Mutating a nanobody against an Aeromonas Gfo/Idh/MocA family protein

Target, possibly one domain of the full protein: MQQRSSDQPLRWGIAGAGAIARRFCQDVNGHASDSRVVAIAARDQARAQDFADEQGLPHAHGSYQALAESPEVEAVYVAVIHPEHAALIELMLLAGKHVLVEKPAVTRVVDWDRLV

Starting nanobody: EVQLVESGGGLVQAGGFLRLSCELRGSISSTDAVAWFRQAPGKEREFVAGMRNSTHYAEFVKGRFTISRDNAKSTVYLQMSSLKPEDTAIYFCARLELRRGLLGRLTPTYWGRGTQVTVSS

Modelled complex:
Amino acid sequence: MQQRSSDQPLRWGIAGAGAIARRFCQDVNGHASDSRVVAIAARDQARAQDFADEQGLPHAHGSYQALAESPEVEAVYVAVIHPEHAALIELMLLAGKHVLVEKPAVTRVVDWDRLV
Amino acid sequence: EVQLVESGGGLVQAGGFLRLSCELRGSISSTDAVAWFRQAPGKEREFVAGMRNSTHYAEFVKGRFTISRDNAKSTVYLQMSSLKPEDTAIYFCARLELRRGLLGRLTPTYWGRGTQVTVSS
Repeated sequence: MQQRSSDQPLRWGIAGAGAIARRFCQDVNGHASDSRVVAIAARDQARAQDFADEQGLPHAHGSYQALAESPEVEAVYVAVIHPEHAALIELMLLAGKHVLVEKPAVTRVVDWDRLV
Repeated sequence: EVQLVESGGGLVQAGGFLRLSCELRGSISSTDAVAWFRQAPGKEREFVAGMRNSTHYAEFVKGRFTISRDNAKSTVYLQMSSLKPEDTAIYFCARLELRRGLLGRLTPTYWGRGTQVTVSS
């Protein structure tokens, strides 16, 4: 994570309400002073809300489009393991978000040419 | 050399419509991300709409504008309807490139010269 000198933590949203997302919330909100998870998105509002209630998050979205549109979110952790996560990455990038993708160690977060 | 050429701007009454065109020339792929931005006098450039395989719109668009592309003509369009005086601006198209780093982000790196849209009340 690039070190930031802002008075405000970087505001994260998570796309995908699974075990990987829970781990990310616990790691960031429990240990990172320069980052905070503020939003969760799932394909279903009830699932997103249940996750937000469980993890103490202020915002829950029933679609990835709503997460992409949220002004509260500066960066998105793409926590889906589904083969169609390329479309989700593109959505968040076009929406102007910084994007981090759940994946084994790679030299860069997103390879634009490989998403096509 | 990458070149983006906008056209289609002009003077239109409030509630009217315009279709802007951005011709993509040079070393540019039909799969490149392209976006429209606008800049009113004394204001910063702001994102309007962008596309690659999918599309994204700024909140203020609220369904009034549609971005599309015709790969055979190497052209990206912005169909504007229900125009308001606050839409008055110079409209630019840009090619977006992925910025390297720990986090990915698209940034505009090649710009057209812009086309003026003026909406009178």

The site combines a helical face (target Glu90, Leu93, Leu94 and Ala95), a patch of strands (Trp12, His98, Val99 and Leu100) and Trp112. At the start, the binder's CDR2 lies against the helix, CDR3 reaches from helix to strands, and CDR1 touches Trp112. Residues are numbered sequentially along each chain, without an antibody numbering scheme. All structures and outcomes here are computed, and none has been tested experimentally. Each round mutates the running best, initially the starting nanobody, and is compared with it.

1. With p.Leu98Trp/p.Leu103His, binding to the target drops sharply, per model. Binder Leu98 packs against target Leu93, Val110 and Trp112, and binder Leu103 against Trp12, His98 and Leu100. The variant has no reliable placement. Tryptophan may crowd the first patch, or polar histidine may suit the largely hydrophobic second one poorly.

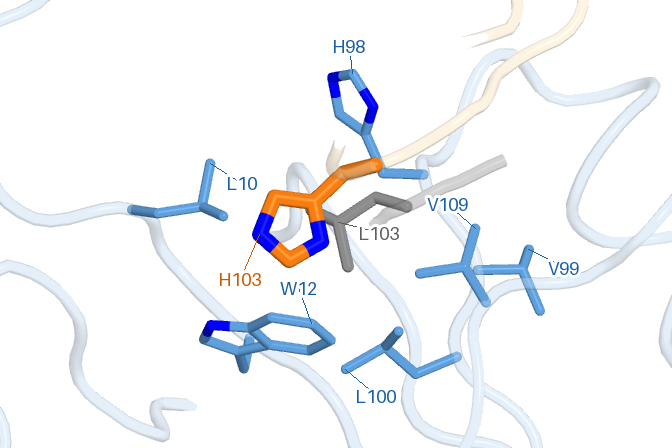
The p.Leu103His mutation near target Trp12, His98 and Leu100, with the old side chain gray, the new one orange and target residues blue. Dashes in these pictures mark polar contacts in a single prediction; a bond that most other predictions lack is treated as absent in the text.

2. Against the running best, p.Ala33Leu/p.Asn53Asp likely loses on binding. Binder Ala33 rests on target Trp112, and the backbone of binder Asn53 hydrogen-bonds to Glu90. The variant's position is uncertain, but aspartate would put a negative charge beside that glutamate, and leucine needs more room than alanine.

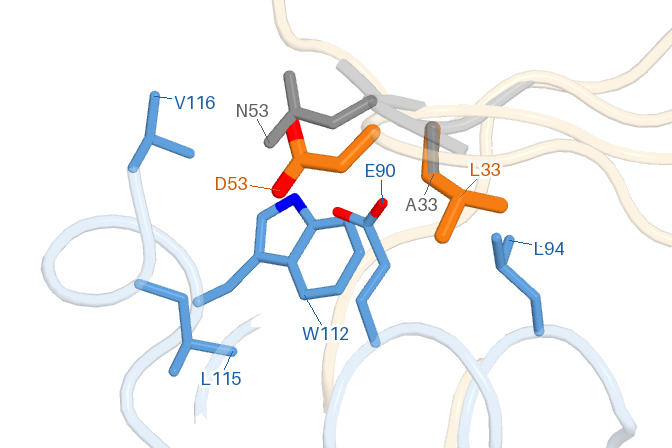
The p.Ala33Leu/p.Asn53Asp variant overlaid on the earlier pose, near target Glu90 and Trp112.

3. As a result of p.Thr31Val/p.Arg105Glu, much predicted affinity is lost. Binder Thr31 only grazes target Trp112, whereas Arg105 lies against target His98. No convincing complex forms. Shortening the arginine and reversing its charge is the more drastic change, although the pairing prevents firm attribution.

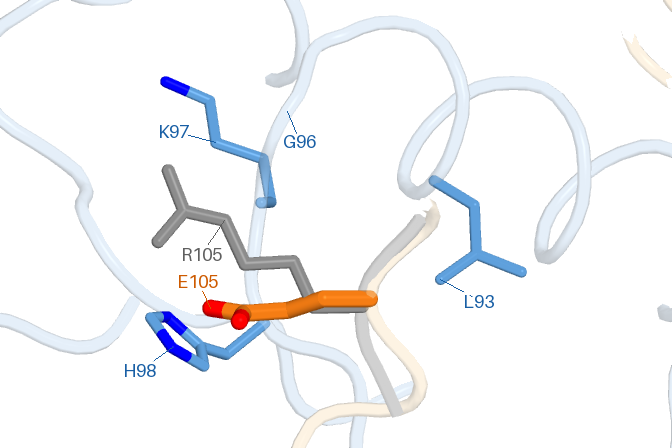
The p.Arg105Glu mutation overlaid on the earlier pose, near target Lys97 and His98.

4. With p.Asn53Ser/p.His56Tyr, binding rises, per model. Binder Ser53 gives up asparagine's packing on target Glu90 but retains the backbone hydrogen bond. Tyr56 keeps histidine's contacts with target Leu94 and Ala95 and extends to Glu69 and Leu91, so the larger ring plausibly covers the helical surface better. Both mutations enter the running best.

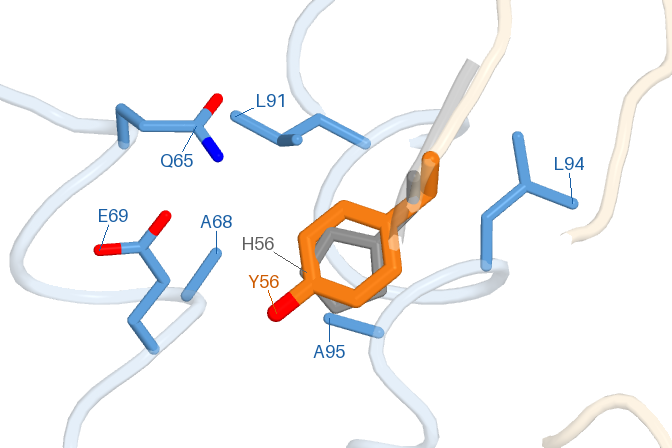
The p.His56Tyr mutation among target Glu69, Leu91, Leu94 and Ala95.

5. Against the running best, p.Leu103Phe/p.Arg105Leu likely loses on binding. Binder Phe103 still touches target Trp12 and His98 but leaves Leu100, while Leu105 packs on target His98 and Gln2. The binder shifts, and its Arg52 loses a hydrogen bond to the target's Trp112 backbone. Added hydrophobicity apparently does not make up for the altered fit.

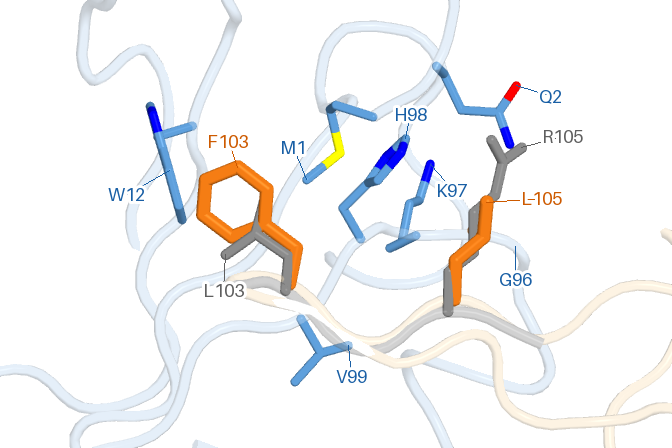
The p.Leu103Phe/p.Arg105Leu mutations near target Gln2, Trp12 and His98.

6. As a result of p.Met51Leu/p.Leu106Tyr, considerable predicted affinity is gained. Binder position 51 merely brushes target Leu94, before and after. Tyr106 keeps leucine's packing on target Leu93 and Leu94 but releases Trp112. Binder Arg52 also leaves Trp112, for Val116, while binder Arg100 now packs on Trp112 and Gly101 makes a backbone hydrogen bond to it. The benefit may lie in this rearrangement, and both mutations are carried forward.

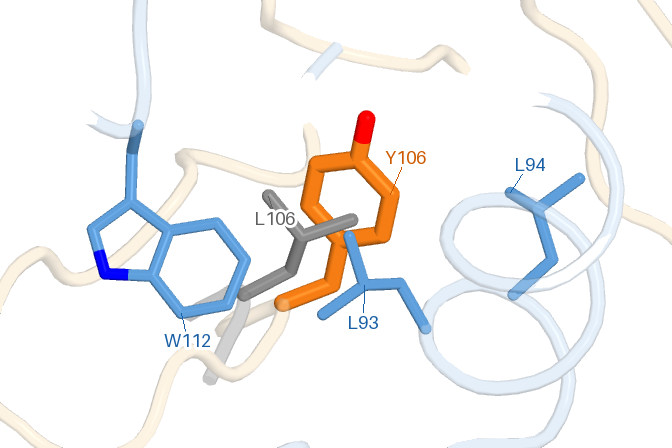
The p.Leu106Tyr mutation beside target Leu93, Leu94 and Trp112.

7. With p.Ser54Ala/p.Tyr106Lys, binding falls steeply, per model, and the binder finds no settled position. Alanine removes the hydroxyl with which binder Ser54 hydrogen-bonds to target Glu90. Lysine replaces the ring covering target Leu93 and Leu94 with a flexible, charged chain, probably a poor partner for leucines.

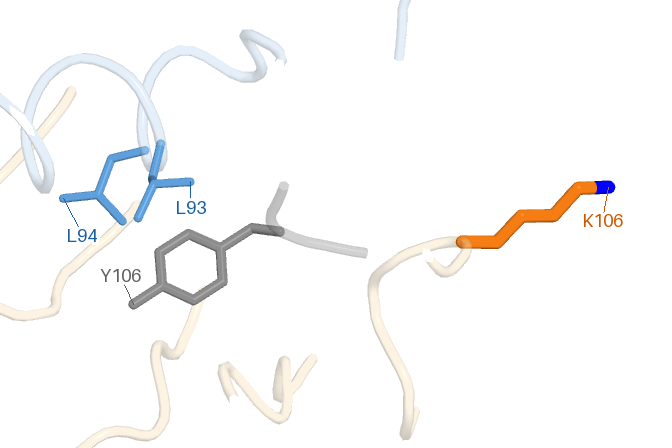
The p.Tyr106Lys mutation overlaid on the earlier pose, near target Leu93 and Leu94.

8. Against the running best, p.Ser54Glu/p.Arg100Phe likely loses heavily on binding. Binder Arg100 packs on target Trp112 and forms a salt bridge with Asp113, which phenylalanine cannot reproduce. Glu54 would face the like charge of target Glu90. Either could explain why the variant cannot be placed reliably.

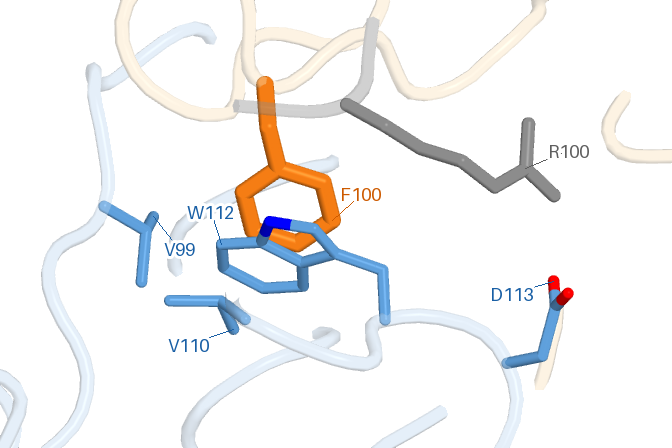
The p.Arg100Phe mutation overlaid on the earlier pose, near target Trp112 and Asp113.

9. As a result of p.Arg52Trp/p.Tyr56Trp, a large share of predicted affinity is lost, and the modelled arrangement is uncertain. Binder Arg52 packs on target Glu90 and Val116 and makes a salt bridge with Glu90. Tryptophan forfeits that charge pairing, and a second tryptophan at 56 may crowd the helical face around target Leu91 and Leu94.

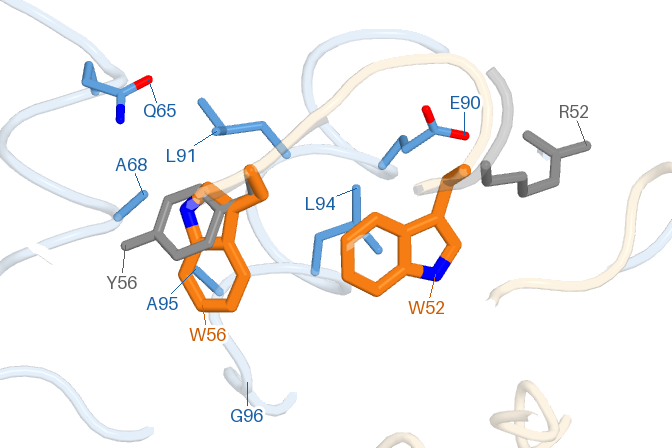
The p.Arg52Trp/p.Tyr56Trp variant overlaid on the earlier pose, near target Glu90, Leu91 and Leu94.

10. With p.Thr31Asp/p.Arg100His, binding drops markedly, per model. Binder Asp31 loses threonine's contact with target Val116, and His100 stays on Trp112 without the salt bridge to Asp113. Binder Ser53 and Ser54 also lose their hydrogen bonds to target Glu90. New contacts, from binder Tyr56 to Ala68 and Tyr106 to Glu90, seem insufficient compensation.

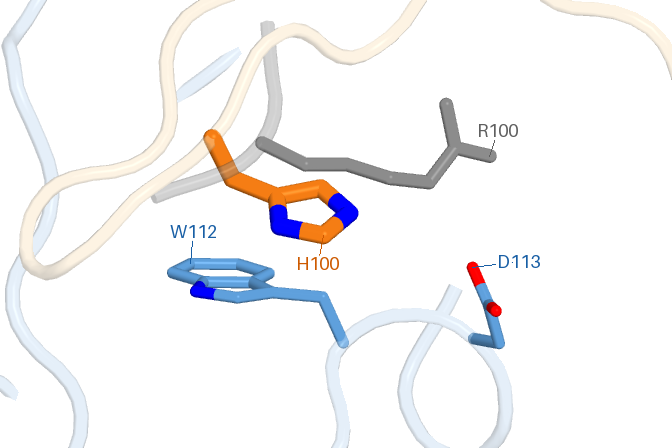
The p.Arg100His mutation beside target Trp112 and Asp113.

11. Against the running best, p.Ser54Asp/p.Arg105Ala likely loses by a wide margin on binding. No dependable complex emerges. Aspartate again sets an acid where serine hydrogen-bonds to target Glu90. Binder Arg105 both packs on and hydrogen-bonds to target His98 in the running best, and alanine's methyl group is unlikely to fill either role.

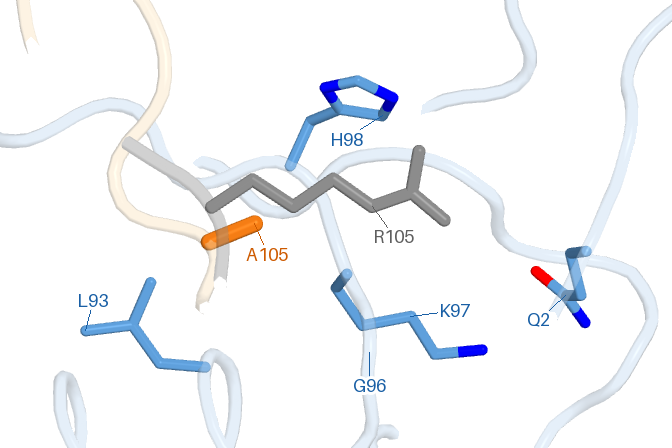
The p.Arg105Ala mutation overlaid on the earlier pose, near target Lys97 and His98.

12. As a result of p.Tyr56Trp/p.Gly101Arg, substantial predicted affinity is lost. Binder Trp56 retains tyrosine's partners and adds target Ala68. Arg101, however, loses glycine's backbone hydrogen bond to target Trp112 and only skims Val101 and Glu102. Binder Leu102 and Leu103 reach target Leu115, but binder Thr31 and Arg52 leave Val116, and Leu98 leaves Trp112. The loop may need glycine's flexibility here.

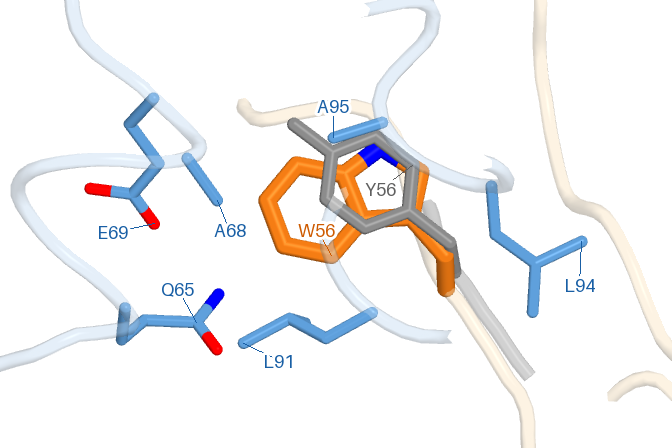
The p.Tyr56Trp mutation among target Ala68, Glu69, Leu91 and Leu94.

13. With p.Tyr56Trp/p.Leu103Phe, binding declines, per model. Binder Trp56 again adds target Ala68, while Phe103 keeps target Trp12 and Leu100 and trades His98 for Val99. These contacts do not readily explain the decline. It is milder than in round 12, which hints that Arg101 is costlier than Phe103.

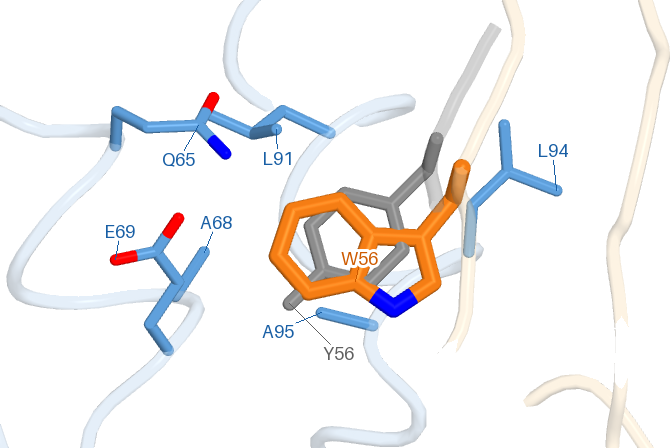
The p.Tyr56Trp mutation near target Gln65, Ala68, Leu94 and Ala95.

14. Against the running best, p.Leu103His/p.Arg105Lys likely loses badly on binding. As in round 1, a variant with histidine in place of the leucine on target Trp12, His98 and Leu100 cannot be positioned with confidence. Lysine preserves the charge at binder position 105 but may not match arginine's reach and hydrogen bonding toward target His98.

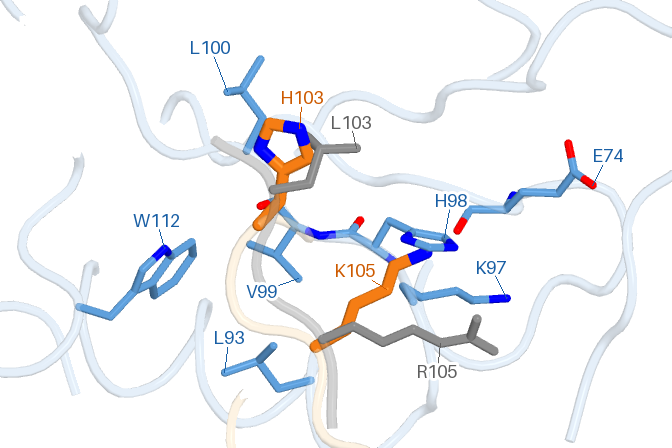
The p.Leu103His/p.Arg105Lys variant overlaid on the earlier pose, near target His98, Val99 and Leu100.

15. As a result of p.Ser54Ile/p.Gly104Leu, predicted affinity is gained. Binder Ile54 exchanges serine's hydrogen bonds for packing on target Glu90, Leu91 and Leu94, and Leu104 preserves the backbone-to-backbone hydrogen bond with target Val99. Binder Tyr106 now packs on and hydrogen-bonds to Glu90, and Leu102 meets target Leu115, although binder Ser53 loses its bond to Glu90 and Thr31 and Arg52 leave Val116. Position 54 thus appears to do without a hydroxyl when a larger hydrophobic side chain covers the helix. Both mutations join the running best.

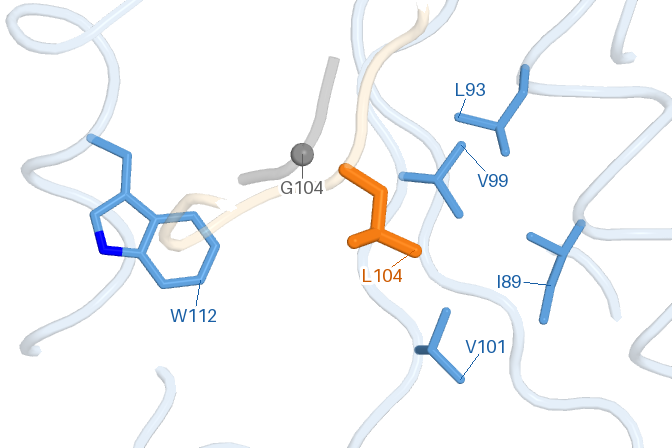
The p.Gly104Leu mutation near target Ile89, Leu93 and Val99.

16. With p.Leu51Ile/p.Leu103Phe, binding drops sharply, per model. Binder position 51 remains in marginal contact with target Leu94. Phe103 gains target Leu10 but loses Val99, binder Leu102 leaves Leu115, and Arg52 returns to Trp112. The ring may unsettle the loop, or isoleucine may alter packing within the binder; the contacts hardly account for so large a drop.

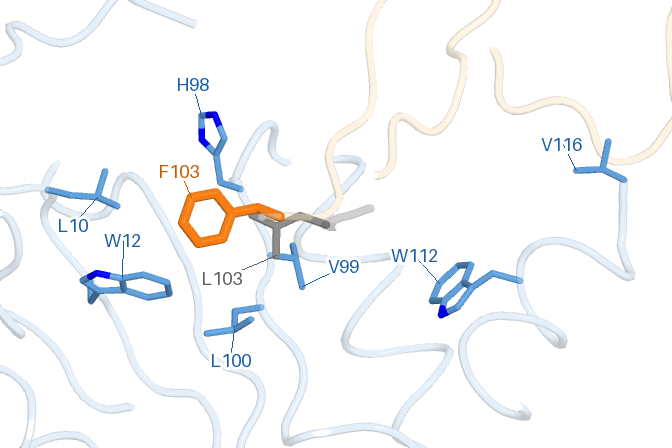
The p.Leu103Phe mutation among target Leu10, Trp12, His98 and Leu100.

17. Against the running best, p.Leu102Gly/p.Leu104Phe likely loses on binding. Binder Gly102 gives up leucine's packing on target Leu115 and only brushes Leu100. Phe104 keeps the backbone bond to target Val99, but binder Tyr106 stops packing on Glu90. Reduced packing is a plausible cause.

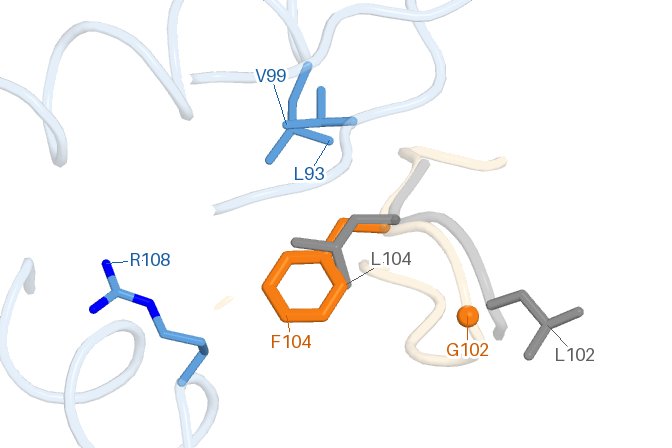
The p.Leu102Gly/p.Leu104Phe mutations near target Leu93, Val99 and Arg108, with the earlier binder overlaid on the new pose.

18. As a result of p.Gly50Asn/p.Arg105Tyr, much predicted affinity is lost, and the complex is poorly defined. Binder Gly50 scarcely meets target Leu94, but there may be little room for a side chain at that position. Tyrosine's rigid ring may also fail to reproduce arginine's packing and hydrogen bond with target His98.

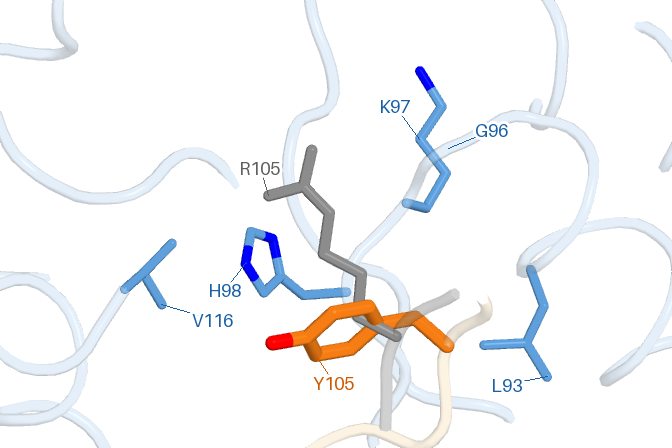
The p.Arg105Tyr mutation overlaid on the earlier pose, near target Lys97 and His98.

The best design overall comes from round 15 and carries p.Met51Leu/p.Asn53Ser/p.Ser54Ile/p.His56Tyr/p.Gly104Leu/p.Leu106Tyr. It is predicted to bind far better than the start, with a confidently modelled interface.

Final nanobody: EVQLVESGGGLVQAGGFLRLSCELRGSISSTDAVAWFRQAPGKEREFVAGLRSITYYAEFVKGRFTISRDNAKSTVYLQMSSLKPEDTAIYFCARLELRRGLLLRYTPTYWGRGTQVTVSS

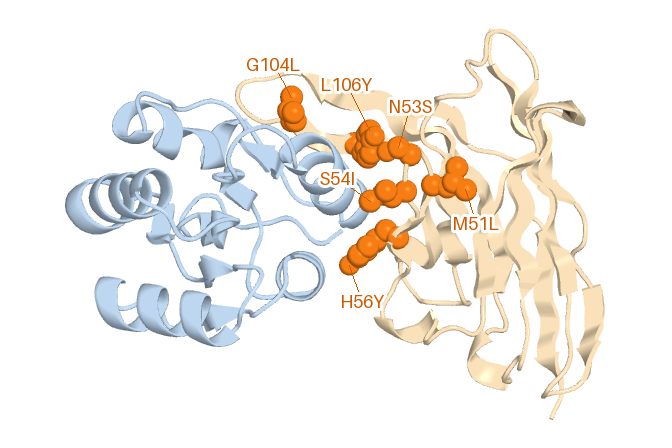
The final complex, with the target pale blue, the binder pale orange and side chains that differ from the start as orange spheres.

Because every mutation comes paired with another, individual preferences remain inferences. On the target's helical face, the predictions favor hydrophobic and aromatic cover from binder Ile54, Tyr56, Leu98 and Tyr106 over Leu91, Leu93, Leu94 and Ala95. Target Glu90 is served by a salt bridge from binder Arg52 and a hydrogen bond from Tyr106. On the strands, they favor binder Leu103 against Trp12, His98, Val99 and Leu100, a backbone hydrogen bond from position 104 to Val99, and Arg105 against His98, with binder Leu102 reaching target Leu115 nearby.

The predictions disfavor acidic residues at binder positions 53 and 54, tryptophan at 52, 56 or 98, histidine or phenylalanine at 103, lysine at 106, and every tested replacement of Arg100, Gly101 or Arg105. They favor side chains that match the surface and preserve its polar partnerships over bulk alone.